The target is a Fido domain-containing protein from Fusobacterium, and the sequence used here may be just one domain of it. The site is a mostly helical surface where acidic side chains and lysines lie among nonpolar patches. The binder is a nanobody (VHH).

Target sequence: MDYQLKNSNSDGEKLKIILEYHIKFERIHPFSDGNGRTGRLIMLALMLENNLTPFVITVENKAKYMDILRNQDIESFVGLVEPLMEEEKKRIIAFKKLSNLQI

Starting nanobody: QVQLQESGGGTVQPGGSLKLSCSAAPEFMSSLRKAGWFRQAPGQEREFVAGITLKIGVTYYADSVKGRFTISRDNAMNAVYLQMNSVKAEDTAVYYCAADRTFTGFRFKDEFDYWGQGTQVTVSS

Computed backbone of the complex, before any changes:
Amino acid sequence: MDYQLKNSNSDGEKLKIILEYHIKFERIHPFSDGNGRTGRLIMLALMLENNLTPFVITVENKAKYMDILRNQDIESFVGLVEPLMEEEKKRIIAFKKLSNLQI
Amino acid sequence: QVQLQESGGGTVQPGGSLKLSCSAAPEFMSSLRKAGWFRQAPGQEREFVAGITLKIGVTYYADSVKGRFTISRDNAMNAVYLQMNSVKAEDTAVYYCAADRTFTGFRFKDEFDYWGQGTQVTVSS
Repeated sequence: MDYQLKNSNSDGEKLKIILEYHIKFERIHPFSDGNGRTGRLIMLALMLENNLTPFVITVENKAKYMDILRNQDIESFVGLVEPLMEEEKKRIIAFKKLSNLQI
Repeated sequence: QVQLQESGGGTVQPGGSLKLSCSAAPEFMSSLRKAGWFRQAPGQEREFVAGITLKIGVTYYADSVKGRFTISRDNAMNAVYLQMNSVKAEDTAVYYCAADRTFTGFRFKDEFDYWGQGTQVTVSS
């Protein structure tokens, strides 16, 4: 997995690899620490290491996320995650503007 | 008015290469979440070939073209491309560009609202 990420050429390829690993991790270790927090923390760390904007699964999306894991549905996972990453990018940009203006 | 416009179709020898383009106006392209290519051979249903997400660039391929075809995007040119390498006789079809403002999947034609008119690709020996 780390070797594949180092050889990736695009954010899309990196994201797909990370999400596929998360699906596999949750299949092998379903809720190993209760709520699947370990798998999501690993996913977050991998995203940050690869300069991808992280995301949070909201309460509104939890059922869809669980169906994605159950069905190992990488296409739907990408579709769920991409808009969440975009919203987080908007928050980061807005935060930087506020921080620069206040200084 | 044509919202998606394909180009680059034609005749190619087996084992050869061809590059298809799908272009749109910048305002329309910026509103899209996904694009892809489908193909339809005579007497067959339209089938998925390749797809790409337009914000991050995640790609998907039908098993029949994986390793031979590459989908890509060019934000500056407001275009999506299909690079077809190592083409085979069974790749002969009309190729359609498709796009959508939402993302629910890539595999089915009813997941796409916008379609080009199609471009013929013929692989002949």

All structures and effects on binding are predicted in silico, not measured. Numbering is sequential along each chain and follows no antibody scheme.

In the starting design, the nanobody's CDR2 covers target residues D11, G12, L15 and K16, along with E75, V78, E82 and M85. From CDR1, R33 forms a salt bridge with target E82. In CDR3, F103 rests against target E75 and G79, while R107 pairs with E75. Each variant is made from and compared with the reference, meaning the best design so far, which is initially the starting nanobody.

## Variant 1: Y60H

Y60 in CDR2 lies against target K16 and E75. With histidine in its place, the variant scores below the reference and is set aside. It has no reliable pose from which to read new contacts. Histidine is smaller and more polar than tyrosine, so it may be a poorer cover for the aliphatic stems of those two charged residues.

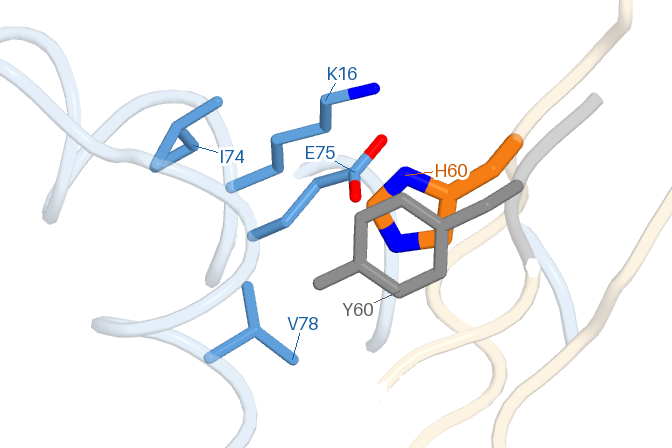
Y60H beside target K16, I74, E75 and V78, with the old side chain in gray, the new one in orange and target residues in blue. In every panel, a dashed line is a polar contact in that particular model; the text counts only contacts that most of the models share.

## Variant 2: G105K

G105 in CDR3 has no side chain and only grazes target E75. The lysine variant comes out ahead in the prediction and becomes the reference. K105 forms a salt bridge with target D73 and lies along E75, while binder F103 gains contact with target V78. The likely benefit is a positive charge that reaches an acidic patch glycine leaves largely unused.

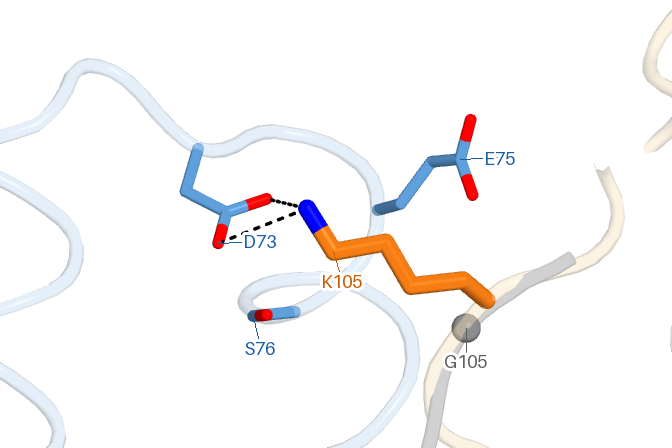
G105K with target D73, E75 and S76.

## Variant 3: I56V

I56 in CDR2 sits against target D11, L15, E82 and M85, and its backbone hydrogen-bonds to E82. Shortening it to valine leaves the prediction about level, so isoleucine stays. V56 keeps those contacts and adds a main-chain hydrogen bond to the backbone of target G12, while binder K55 loses touch with E82. The extra carbon of isoleucine appears to contribute little.

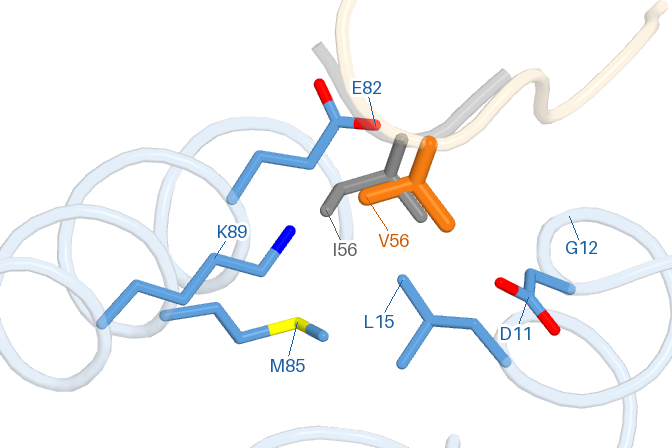
I56V among target D11, G12, L15, E82, M85 and K89.

## Variant 4: R33L

R33 in CDR1 makes a salt bridge with target E82 and leans on P83. A leucine here scores about the same as the reference and is not adopted. L33 has no consistent contact with the target, and binder K55 comes away from E82. Since these losses carry no clear cost, the salt bridge is probably worth less than it looks, as is common for ion pairs exposed to water.

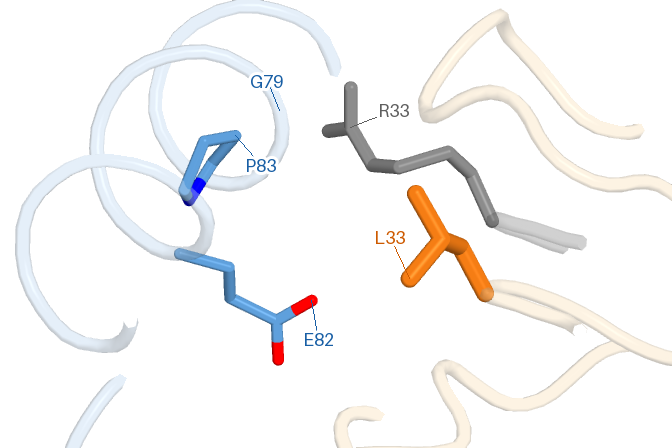
R33L with target G79, E82 and P83.

## Variant 5: R33E

This change reverses the charge of R33, which in the reference still contacts target E82 and P83. The variant underperforms in silico, and arginine is retained. E33 puts a negative charge close to E82, and the contact between binder K55 and E82 is again lost. Leucine gives up that contact and the salt bridge without penalty, which points to repulsion between the two carboxylates as the cause.

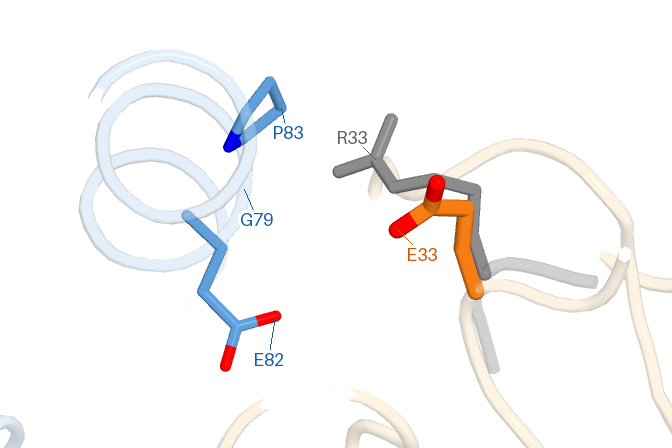
R33E with target G79, E82 and P83.

## Variant 6: Y60M

Methionine replaces the CDR2 tyrosine that covers target K16 and E75. The result is on a par with the reference, which keeps Y60. M60 touches both residues and also reaches target I74. Taken with the histidine result, this suggests that the position needs enough nonpolar surface and can do without an aromatic ring.

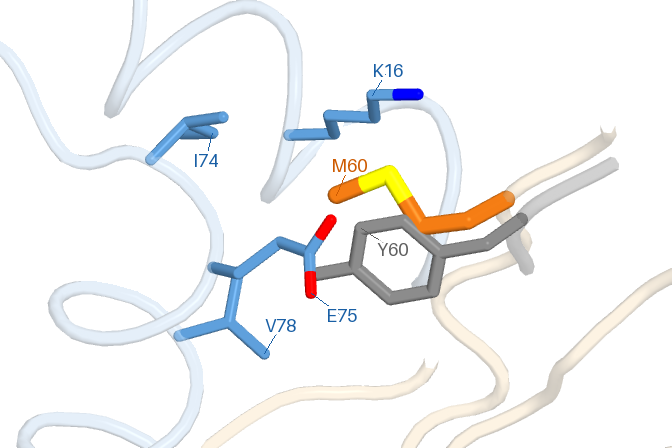
Y60M beside target K16, I74, E75 and V78.

## Variant 7: I56Y

I56, in contact with target D11, L15, E82 and M85, is enlarged to tyrosine. This variant outperforms the reference in silico and replaces it, so I56Y/G105K is carried forward.

Y56 retains the contacts with L15, E82 and M85, extends to target E86, and hydrogen-bonds to both E86 and K89. Its backbone pairs with that of target G12. Elsewhere, binder F103 moves from target E75 toward E82 and P83, while E82 loses its salt bridge with binder R33 and its contact with binder K55. Tyrosine probably suits this spot because its ring covers the nonpolar patch while its hydroxyl reaches the charged residues beyond.

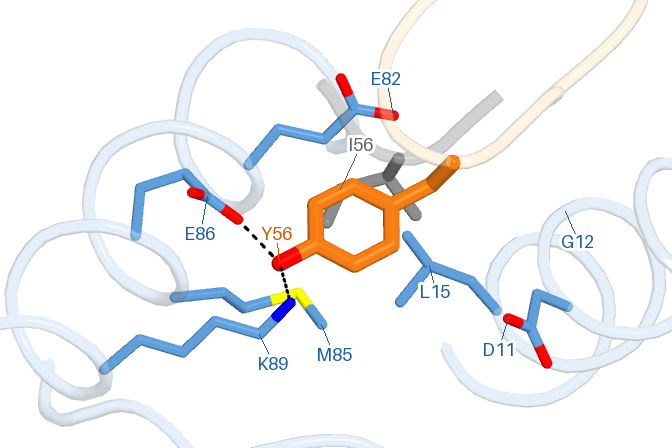
I56Y among target D11, G12, L15, E82, M85, E86 and K89.

## Variant 8: Y56K

Lysine takes the place of Y56, which lies over target L15, E82 and M85 and hydrogen-bonds to E86 and K89. The variant falls far behind in the prediction and is dropped. It cannot be placed on the target with confidence, so any explanation is tentative. Although the nearby glutamates might seem to invite a lysine, it would bring a charge onto nonpolar L15 and M85 and near target K89. Isoleucine, valine and tyrosine all offer that patch an uncharged surface.

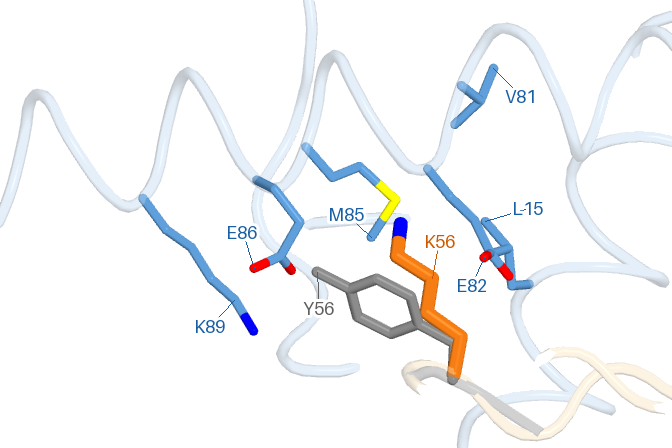
Y56K laid onto the reference pose, with target L15, V81, E82, M85, E86 and K89.

## Variant 9: F103I

F103 in CDR3 now rests on target G79, E82 and P83. Changing it to isoleucine makes no appreciable difference to the score, and the reference stands. I103 still meets G79 and E82 but no longer P83, so neither the aromatic ring nor the proline contact seems essential.

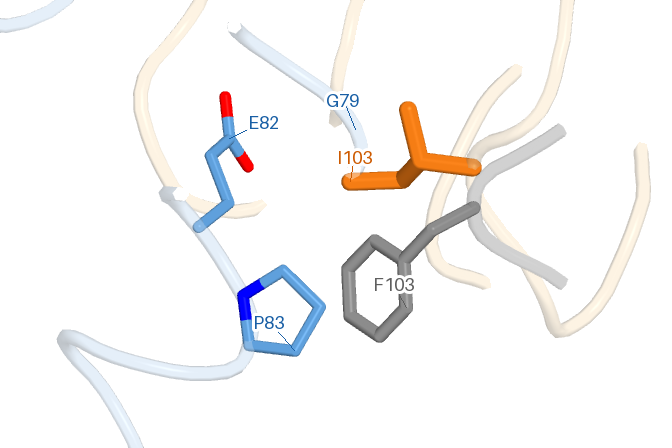
F103I with target G79, E82 and P83.

## Variant 10: K105L

K105, the CDR3 partner in the salt bridge with target D73, becomes leucine. The change is expected to hurt badly, and lysine stays. No dependable pose emerges for the variant. A plausible reading is that leucine both removes the ion pair and crowds the carboxylates of target D73 and E75 with a side chain that cannot hydrogen-bond to them.

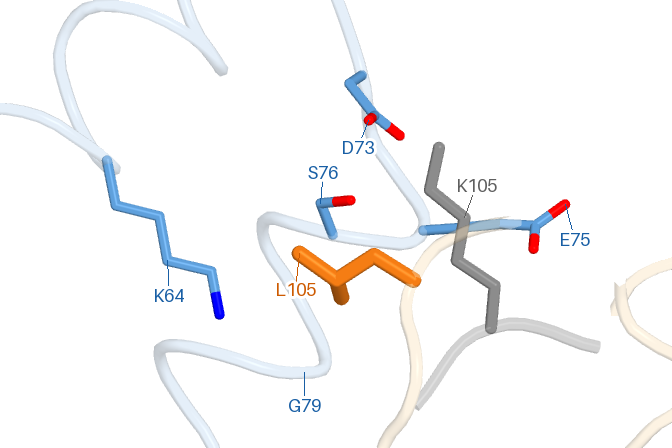
K105L laid onto the reference pose, with target K64, D73, E75, S76 and G79.

## Variant 11: G57L

G57 in CDR2 makes only glancing contact with target S8 and G12. The leucine variant is inferior by the score and is not kept. Despite its bulk, L57 merely brushes G12, and the contacts do not explain the loss. Glycine may allow a backbone shape that positions its CDR2 neighbours, Y56 and V58.

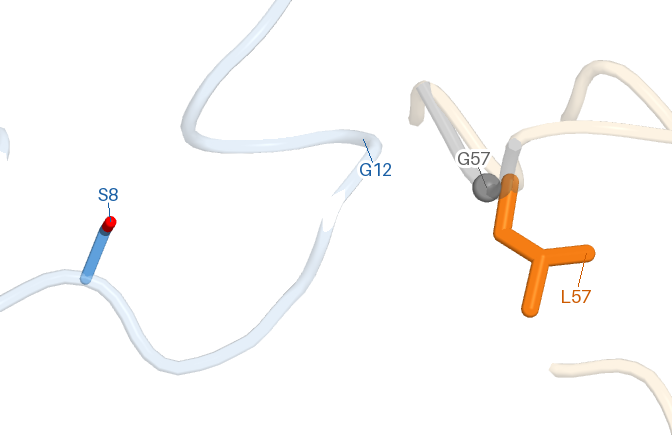
G57L near target S8 and G12.

## Variant 12: F103R

Arginine replaces F103, whose ring contacts target G79, E82 and P83. The variant scores above the reference, making I56Y/F103R/G105K the new reference.

R103 itself has no persistent contact with the target. The pose shifts, bringing binder T104 against target G79 and binder F106 against target E75. The gain may therefore come from a reseated CDR3, perhaps aided by long-range attraction to an acidic surface. Isoleucine, which stays in contact with the target, brings no such gain, but the contacts leave the role of arginine itself uncertain.

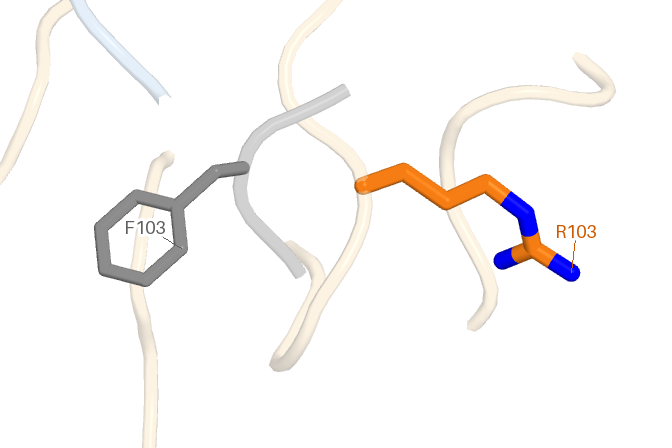
F103R with the old binder laid onto the new pose and no target residue close enough to be drawn.

## Variant 13: K55G

In the shifted pose, K55 in CDR2 lies against target E86. Removing its side chain gives a variant that roughly ties with the reference and is not carried forward. G55 only skims target E82. Binder R33 gains a hydrogen bond to the backbone of target G79, the backbone of binder Y56 gains one to E82, and binder K105 loses contact with target E75. Either the lysine at 55 adds little, or these adjustments offset its loss.

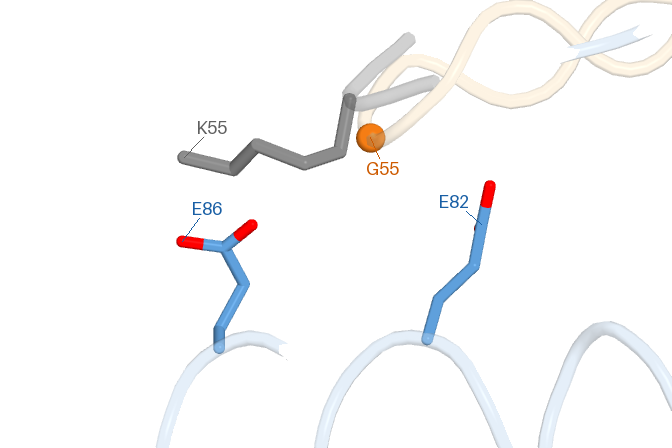
K55G with target E82 and E86.

## Variant 14: R101Q

R101 in CDR3 has no stable partner on the target. With glutamine there, the prediction is essentially unchanged, and so is the reference. Q101 is no more engaged than arginine, although binder R33 picks up a hydrogen bond to the backbone of target G79. A positive charge thus seems dispensable here, which argues against explaining the effects of the CDR3 changes by net charge alone.

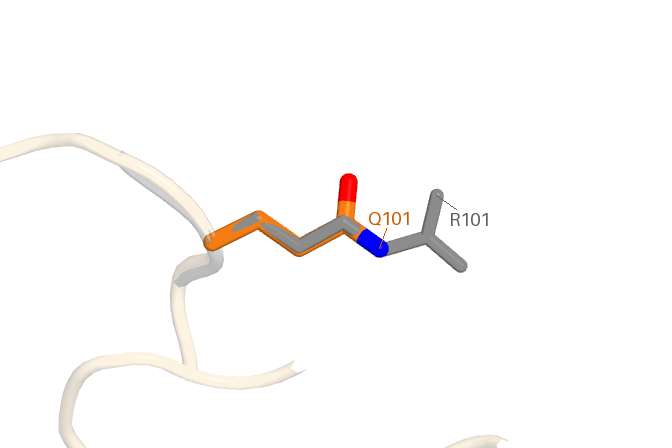
R101Q with the old binder laid onto the new pose and no target residue near enough to show.

## Variant 15: S30A

S30 in CDR1, which makes no lasting contact with the target, loses its hydroxyl. The variant comes out neither ahead nor behind in the prediction, so serine remains. A30 also finds no regular partner, as would be expected of a position outside the working interface.

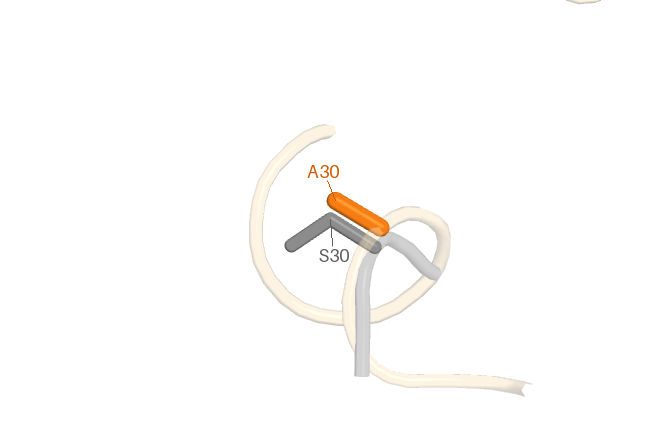
S30A, with no target residue close enough to be drawn.

## Variant 16: K105H

K105 pairs with target D73 and lies along E75. Histidine at this position scores level with the reference, and lysine is kept. H105 hydrogen-bonds to target D73 and S76 while resting against D73 and E75. Hydrogen bonds can apparently stand in for the salt bridge. Lysine and histidine share a polar group able to engage D73, which the glycine and leucine versions lack.

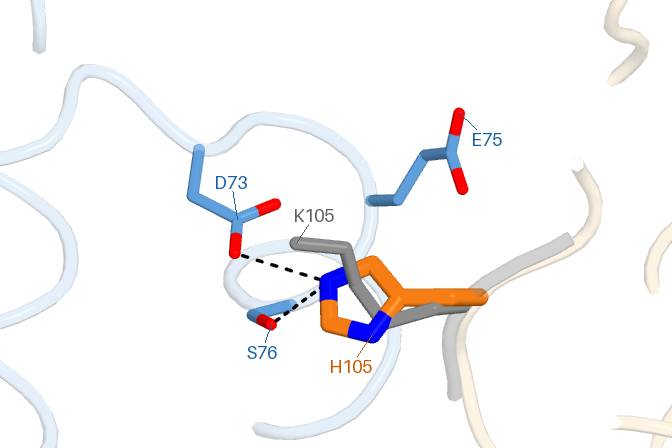
K105H with target D73, E75 and S76.

## Variant 17: Y60Q

Y60, still lying across target K16 and E75, is changed to glutamine. The variant scores far below the reference and is discarded. Q60 hydrogen-bonds to both residues but no longer makes the tyrosine's packing contacts. Hydrogen bonds to exposed charged groups compete with water and probably cannot repay the lost nonpolar cover. This fits the other changes at the position, where methionine is tolerated and histidine is not.

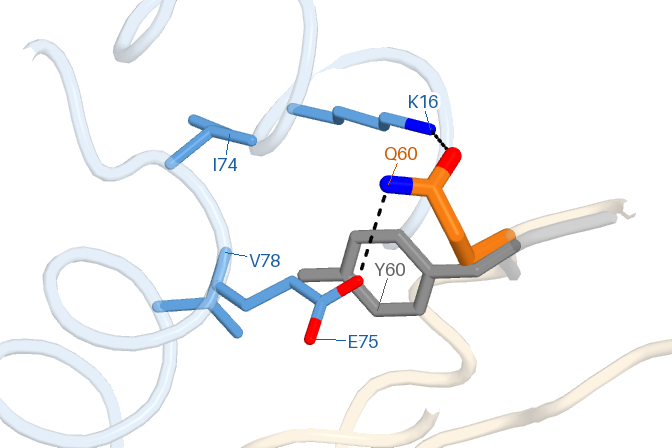
Y60Q beside target K16, I74, E75 and V78.

## The best design and what the target favors

The best design overall is I56Y/F103R/G105K. It is far superior to the starting nanobody by the score, and its interface is predicted with confidence.

Final sequence: QVQLQESGGGTVQPGGSLKLSCSAAPEFMSSLRKAGWFRQAPGQEREFVAGITLKYGVTYYADSVKGRFTISRDNAMNAVYLQMNSVKAEDTAVYYCAADRTRTKFRFKDEFDYWGQGTQVTVSS

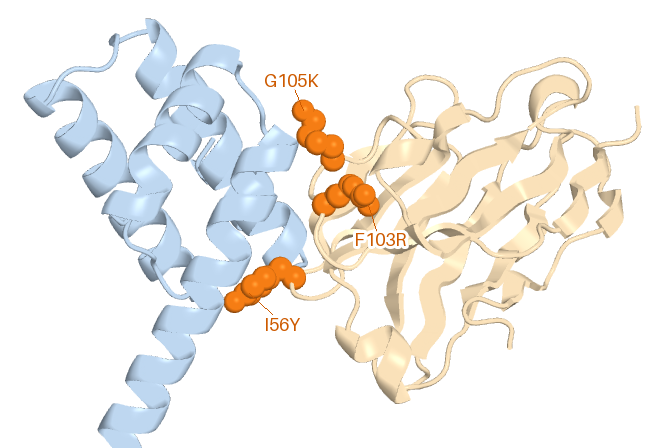
The whole final complex, with the target in pale blue, the binder in pale orange and the side chains that differ from the start as orange spheres.

The predictions favor an interface carried by CDR2 and CDR3. At binder position 56, they prefer a tyrosine that covers target L15 and M85 and hydrogen-bonds to E86 and K89, with isoleucine and valine as lesser options. Position 60 needs a sizeable, largely nonpolar side chain, tyrosine or methionine, over target K16 and E75. Around these, binder T53 hydrogen-bonds to target E82, binder V58 contacts target G12, K16 and V78, and the backbone of binder T59 bonds to K16. No variant tests these three supporting positions.

In CDR3, position 105 is best filled by a polar side chain that can engage target D73, either lysine or histidine. Arginine is favored at 103, apparently for an indirect reason, in a pose where binder T104 and F106 meet target G79 and E75. Binder positions 30, 55 and 101 each tolerate the one change tried, and 33 accepts a neutral leucine.

The changes to avoid, according to the predictions, are lysine at 56, histidine or glutamine at 60, leucine at 105, bulk in place of G57, and an acidic residue at 33 near target E82. For all its charged residues, this site is modelled to want nonpolar cover from CDR2 over L15, M85 and the stems of K16 and E75, with polar groups reaching out to D73, E86 and K89.